Interviewer: What is the target?

Designer: Holo-[acyl-carrier-protein] synthase from a PVC group bacterium, an enzyme that attaches the phosphopantetheine arm to acyl carrier protein.

Interviewer: Here is the target sequence: MKGRGIRGIGIDLVENDRMEAVIERWGARFKDKVFSPAEQAYCDSKGFPAQHYAGRFAIKEAVTKALGTGMGPLVAWRDIEVERDENTGAPSVRLSPRVRRMIGSGEILVSLSHTRRYAVAQALWIAPASRQRGGSRN

And the starting binder, 75 residues long: DDDDDDEDKEFYKPIAIRSLTEGLSKHLAEGGKLTLKEAKKINKKEQKELFGDDFSVDIDDEEIEKAIKALKAAQ

Predicted structure:
Amino acid sequence: MKGRGIRGIGIDLVENDRMEAVIERWGARFKDKVFSPAEQAYCDSKGFPAQHYAGRFAIKEAVTKALGTGMGPLVAWRDIEVERDENTGAPSVRLSPRVRRMIGSGEILVSLSHTRRYAVAQALWIAPASRQRGGSRN
Amino acid sequence: DDDDDDEDKEFYKPIAIRSLTEGLSKHLAEGGKLTLKEAKKINKKEQKELFGDDFSVDIDDEEIEKAIKALKAAQ
């Protein structure tokens, strides 16, 4: 990680109860727009699905902010698949080919924390590993 | 009634804007022109499809113009 620059950062905060209300009100219309079938299967398997949906939504928003596209046509909700490391439980994202091309060999790192009421996510866009700097400054 | 607070706008607005952007992208791919007037029609259509008739989020002209500009830059 040394010598790699940060190209962008994003943070997003989501209320679990707000996510629950959205899902209750709009159901599959909302869920299918934002979440993959795999993400829905995971969240629906949990005792409090809204918490997990809120976490994934927050991660997707944080990643979009880190990429600097905001609401641009280059990144859709489904371009970002949230995964969970089976060994550590840590979240990570799998990017569609379109978004992968945007960042090249760069990386997106994400972190998630939540309480009963909130989910907060942070994303960092890490530049590709550079050759060593050519002495641009002393 | 939580749907009327500033927090409701913060939550629903990104969803509405992304749906608008997808609608604009589809319109452009079908050979349509991206004007502010046409984008406003698409915004109403996308929000009705997403939220139905009883709820909408205000997306102002400046925000719509940003979406149009982003799509044209991506061509």
């Amino acid at each position: 990680m040394k010598g790699r620059g940060i190209r962008g950062i994003g943070i997003d905060l989501v209320e679990n109860d707000r996510m629950e209300a959205v899902i209750e009100r709009w159901g599959a219309r909302f869920k299918d727009k934002v979440f993959s079938p795999a993400e829905q299967a995971y969240c629906d398997s949990k005792g409090f699905p809204a918490q997990h949906y809120a976490g994934r939504f927050a991660i997707k928003e944080a990643v979009t902010k880190a990429l600097g596209t905001g609401m641009g046509p280059l990144v859709a909700w489904r371009d970002i698949e949230v995964e969970r490391d089976e060994n550590t439980g840590a979240p990570s994202v799998r990017l569609s080919p379109r978004v992968r091309r945007m960042i090249g060999s760069g990386e997106i790192l994400v972190s998630l924390s939540h309480t009963r009421r909130y989910a907060v996510a942070q994303a960092l866009w890490i530049a590709p590993a550079s050759r060593q700097r050519g002495g641009s400054r002393n | 009634d939580d749907d009327d607070d500033d927090e409701d706008k913060e939550f629903y607005k990104p969803i509405a804007i992304r749906s608008l952007t997808e609608g604009l992208s589809k319109h452009l791919a079908e050979g349509g022109k991206l004007t502010l007037k046409e984008a406003k029609k698409i915004n109403k259509k996308e929000q009705k499809e997403l939220f139905g008739d009883d709820f909408s989020v205000d997306i102002d002209d400046e925000e719509i113009e940003k979406a149009i500009k982003a799509l044209k830059a991506a061509q």

Where is the site?

Designer: On a mostly helical surface, where target Val22, Trp26, Phe30, Phe57, Pro73 and Trp77 offer nonpolar contact among charged residues. All structures and outcomes here are computed predictions of that interface, not measurements.

Interviewer: What happens with binder Asp3 to Leu, Phe11 to Tyr and Arg18 to Glu, in helix 1?

Designer: They are predicted to be harmful, leaving no reliable pose. Asp3 has no steady partner, but Phe11 rests on target Arg18, Met19 and Val22, and binder Arg18 lies against target Thr64 and Trp77. The added hydroxyl or the reversed charge could be responsible.

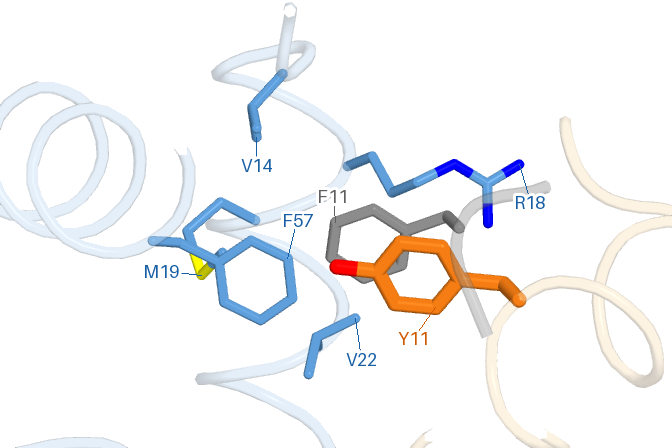
Phe11 to Tyr near target Met19 and Val22, with the old side chain gray, the new orange and target residues blue. In every panel, a dashed line is a polar contact in that particular model; the description keeps to bonds found in a majority of the models.

Interviewer: And Thr21 to Val with Phe51 to Trp, in helix 2?

Designer: The pair is predicted to be harmless, with no real gain. Position 21 still touches target Pro73, and 51 still covers target Trp26, though without its backbone hydrogen bond. We keep the starting design.

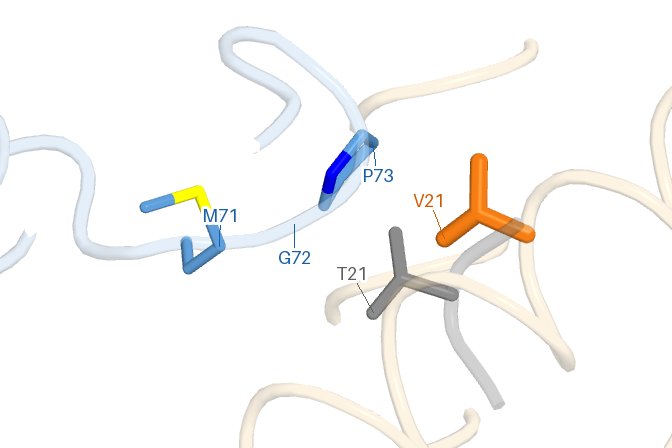
Thr21 to Val beside target Pro73.

Interviewer: What about Pro14 to Arg, Thr21 to Val and, in helix 3, Ala74 to Leu?

Designer: A large predicted gain, and this becomes the working design. Pro14 only grazes the target, whereas Arg14 forms salt bridges with target Asp12 and Glu61. Val21 stays on target Pro73, and the longer binder Leu74 reaches beyond target Leu74 to Gly70 and Pro73. Charge pairing and fuller packing may both contribute.

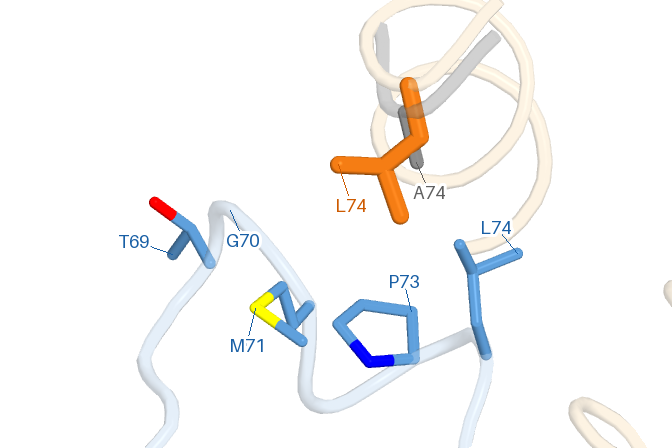
Ala74 to Leu near target Gly70, Pro73 and Leu74, with the old binder overlaid on the new pose.

Interviewer: Arg14 to Val, Arg18 to Leu and, in helix 2, Leu50 to Arg?

Designer: These are predicted to be severely damaging, and no convincing pose emerges. Both binder arginines pair with target Glu61, which nonpolar replacements cannot do. Position 50 also acquires a positive charge where leucine lies against target Phe30 and Lys33.

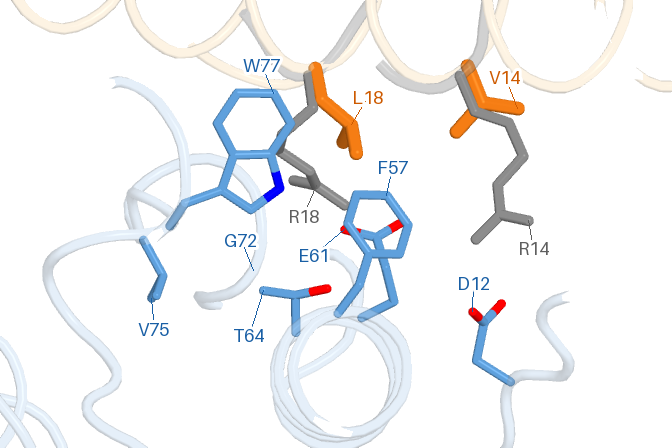
Arg18 to Leu and Arg14 to Val overlaid on the earlier pose, near target Asp12, Glu61 and Trp77.

Interviewer: How do Ile15 to Val and Leu50 to Thr fare?

Designer: They bring a large predicted loss. Val15 keeps target Phe30, Phe57 and Trp77 but loses Val22, while Thr50 merely brushes target Phe30 and Lys33. Smaller side chains probably underfill this hydrophobic patch.

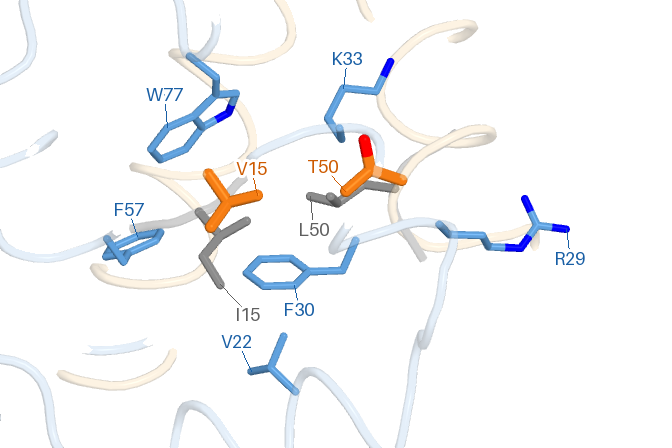
Ile15 to Val and Leu50 to Thr around target Phe30, Lys33 and Phe57.

Interviewer: Phe11 to Leu with Arg18 to Ala?

Designer: Very harmful, the predictions say, with no dependable placement. Leucine gives up the ring nestled among target Val14, Met19, Val22 and Phe57. Alanine can neither pair with target Glu61 nor hydrogen bond to Thr64 as arginine does.

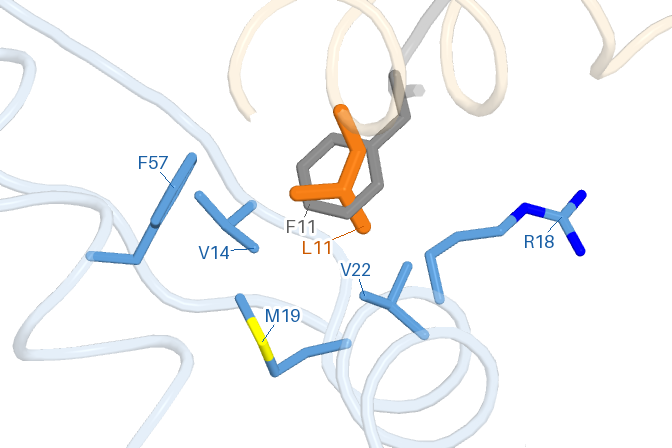
Phe11 to Leu among target Val14, Met19, Val22 and Phe57.

Interviewer: What of Glu7 to Arg, in helix 1, with Ile15 to Leu?

Designer: That is a predicted loss. Position 7 gives up its salt bridge to target Arg18 and finds no new partner. Leu15, the same size as isoleucine but differently branched, slips off target Val22.

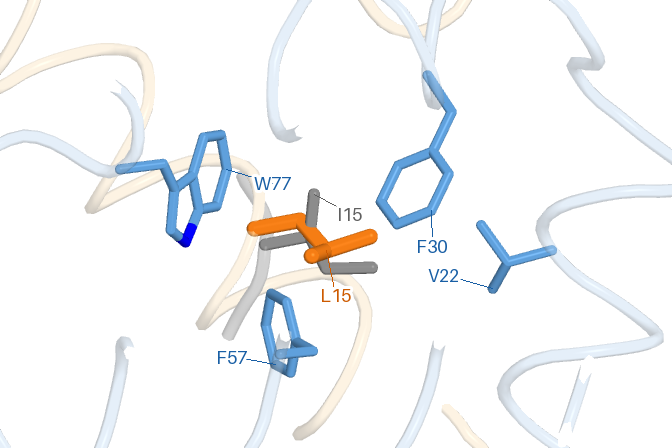
Ile15 to Leu near target Val22, Phe30, Phe57 and Trp77.

Interviewer: Phe51 to Asp, plus Phe55 to Met in the following loop?

Designer: This design is predicted to be highly damaging. Both phenylalanines lie against target Trp26. Asp51 still touches it but loses the backbone hydrogen bond, and Met55 retains only target Arg25. That tryptophan seems to prefer aromatic neighbours.

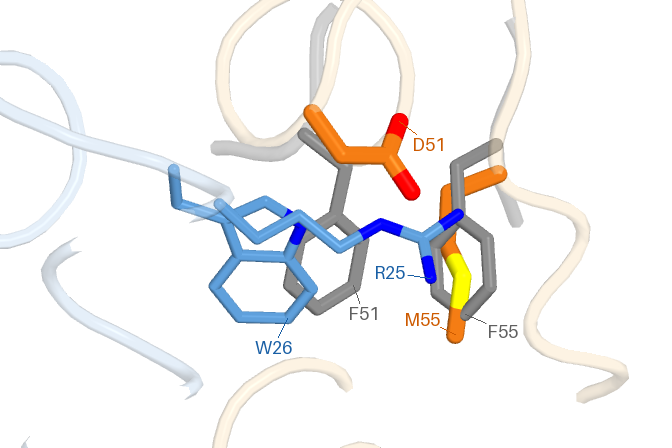
Phe51 to Asp and Phe55 to Met beside target Arg25 and Trp26.

Interviewer: And binder Val21 to Ile, Phe55 to Leu and Leu74 to Met?

Designer: Together they are predicted to be harmful. Ile21 adds target Leu74 and Ala76, but Leu55 loses target Arg25, and Met74 trades target Gly70 and Pro73 for Arg98 and Met102. These mixed changes point to no single cause.

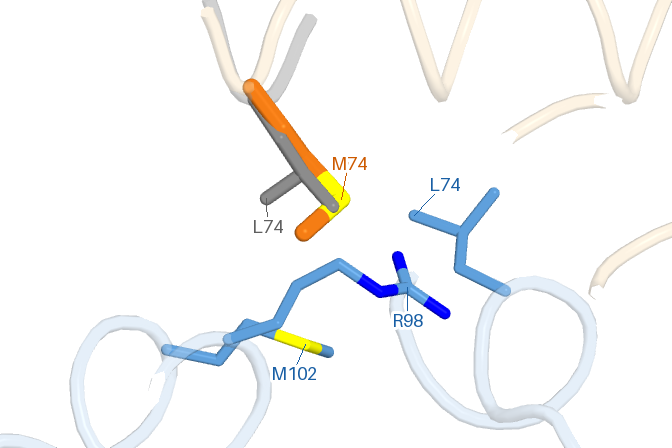
Leu74 to Met near target Leu74, Arg98 and Met102, with the old binder overlaid on the new pose.

Interviewer: Val21 to Glu, Glu22 to Val and Leu50 to Trp?

Designer: The predicted loss is large. Glu21 sets a charge against the target's nonpolar Pro73, and Val22 loses glutamate's packing and hydrogen bond with target Trp77. Trp50 reaches further, to target Val34 and Trp77, but its bulk may disturb the fit.

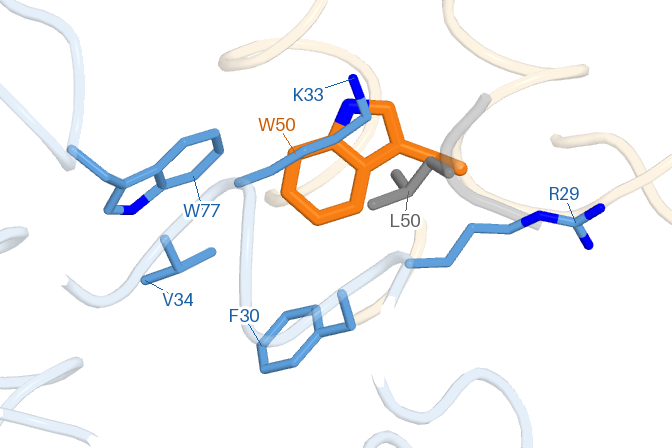
Leu50 to Trp among target Phe30, Lys33, Val34 and Trp77.

Interviewer: What about Glu10 to Lys in helix 1 and Glu62 to Asp in helix 3?

Designer: They are predicted to be helpful, and both join the working design. Neither position steadily touches the target before or after, and salt bridges elsewhere disappear, so the contacts don't explain it.

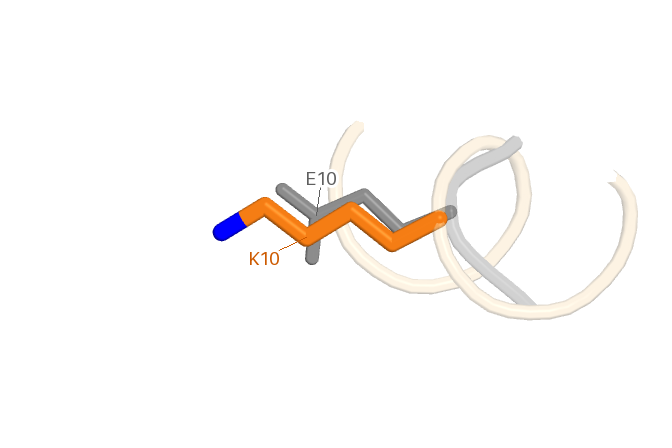
Glu10 to Lys, with no target residue close enough to draw.

Interviewer: Phe11 to Tyr, Tyr12 to Lys and Arg14 to Tyr?

Designer: A heavy predicted loss, without a trustworthy pose. Position 11 gains a hydroxyl in largely nonpolar surroundings, 12 loses the ring lying on target Val22 and Trp26, and 14 loses the charge that pairs with target Asp12 and Glu61.

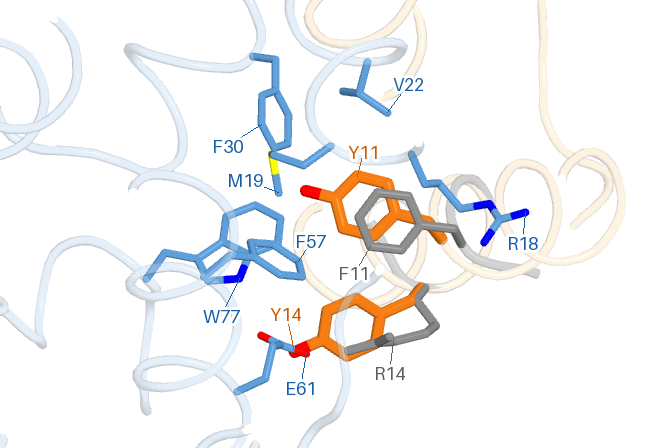
Arg14 to Tyr and Phe11 to Tyr overlaid on the earlier pose, near target Val22, Phe57 and Glu61.

Interviewer: And binder Phe11 to Ser, Arg18 to His and Ser25 to Tyr, in helix 1?

Designer: They are predicted to be very damaging, and the placement is uncertain. Serine cannot fill the phenylalanine's space, and histidine, shorter and mostly uncharged, probably cannot replace arginine at target Glu61 and Thr64. Tyr25 adds bulk where serine skims target Pro73 and Leu74.

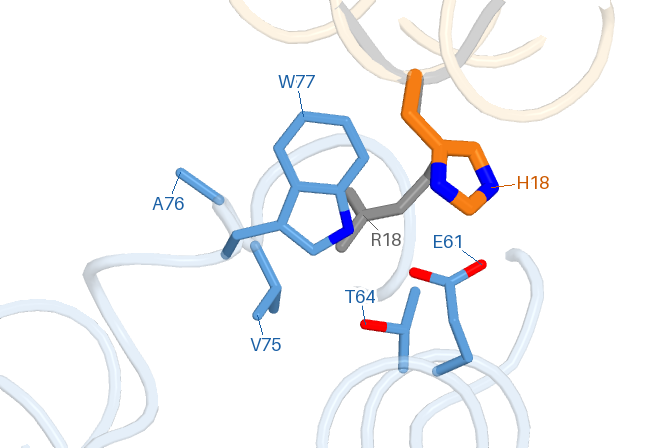
Arg18 to His overlaid on the earlier pose, near target Glu61, Thr64 and Trp77.

Interviewer: His27 to Tyr, in helix 1, with Phe51 to Trp?

Designer: This pair is predicted to be strongly harmful. Position 27 stays clear of the target, and 51 keeps its packing and hydrogen bond with target Trp26. Contacts loosen around target Gly70 and Pro73, but the cause is unclear.

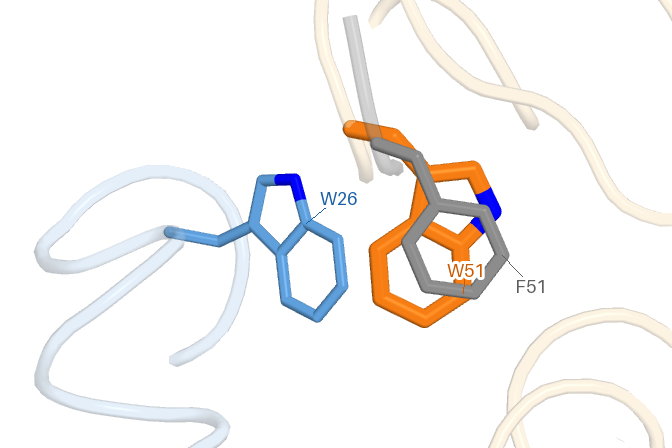
Phe51 to Trp beside target Trp26.

Interviewer: How about Phe11 to Trp, Ile15 to Met and Leu50 to Phe?

Designer: The result is a large predicted loss. Trp11 trades target Val14 for Met19, Met15 keeps target Phe30 but loses Val22, and Phe50 adds target Trp77. All remain hydrophobic, which suggests that shape matters too.

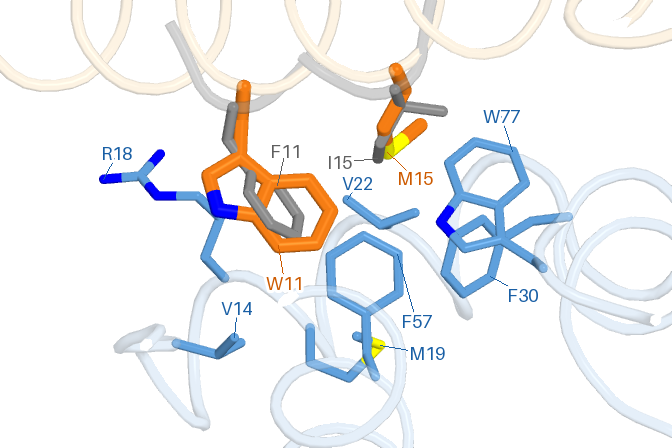
Phe11 to Trp and Ile15 to Met near target Val22, Phe30 and Phe57.

Interviewer: Asp1 to Ser, at the binder's tip, with Phe51 to Trp?

Designer: That is predicted to be damaging. Position 1 has no steady contact either way, and 51 still holds target Trp26. Neighbouring Leu50 loses target Phe30, though Trp51 is never tested alone, so blame is uncertain.

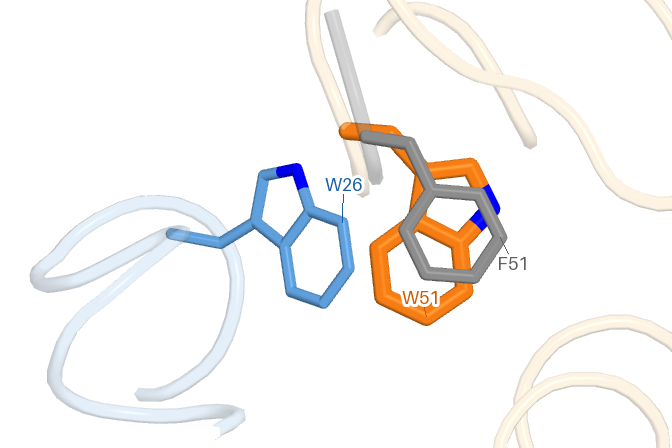
Phe51 to Trp next to target Trp26.

Interviewer: Ala67 to Leu and Ala70 to Gly, in helix 3?

Designer: They are predicted to be advantageous and enter the working design. Leu67 newly brushes target Pro73 and Leu74, while position 70's faint contact moves from the first to the second. Binder Ile15 now packs against target Phe57 and hydrogen bonds to Trp77 through backbone, so the benefit may be an indirect reseating.

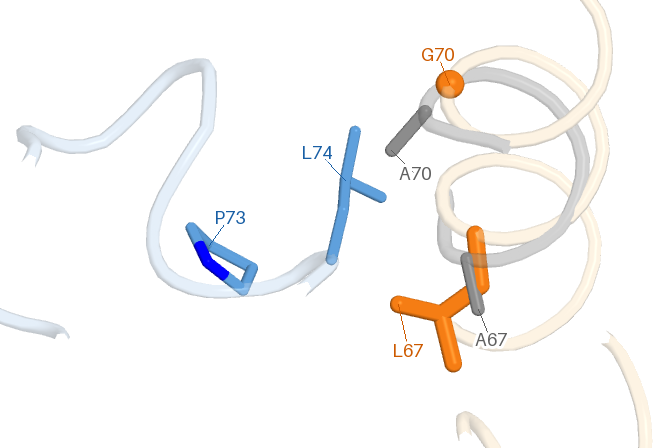
Ala67 to Leu and Ala70 to Gly near target Pro73 and Leu74, with the old binder overlaid on the new pose.

Interviewer: And Glu7 to Ala with Glu46 to Gln, in helix 2?

Designer: Both together are predicted to be tolerated, changing little, so the working design stands. Position 7 hardly touches target Arg18 either way, and Gln46 replaces a salt bridge to target Lys33 with a hydrogen bond.

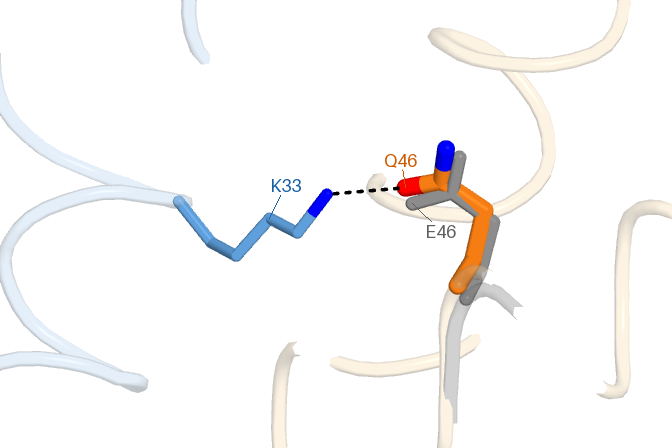
Glu46 to Gln beside target Lys33.

Interviewer: Which design is best overall?

Designer: The one carrying Arg14, Val21, Leu74, Lys10, Asp62, Leu67 and Gly70, a large predicted gain over the start, with a confidently modelled interface.

Its sequence is: DDDDDDEDKKFYKRIAIRSLVEGLSKHLAEGGKLTLKEAKKINKKEQKELFGDDFSVDIDDDEIEKLIKGLKALQ

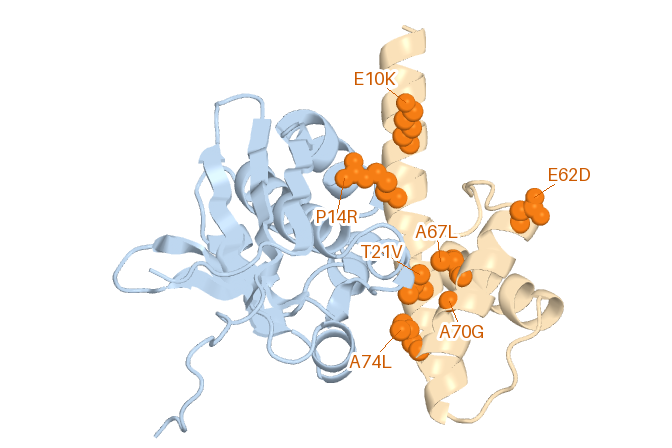
The final complex, with the target pale blue, the binder pale orange and side chains differing from the start as orange spheres.

Interviewer: So what does this target want?

Designer: Mutations come in groups, so individual roles are inferred. The predictions favor binder arginines at 14 and 18, both pairing with target Glu61, with Arg14 also reaching target Asp12. They favor Phe11 against target Val22 and Phe57, Ile15 and Leu50 on target Phe30, and aromatic rings at binder 12, 51 and 55 around target Trp26. Binder Val21 and Leu74 supply nonpolar cover near target Leu74, while 46 seems to accept a neutral polar partner for target Lys33.

They argue against removing either arginine, putting charge into the hydrophobic contacts, or reshaping binder 11, 15 and 50, where smaller and larger replacements alike accompany predicted losses.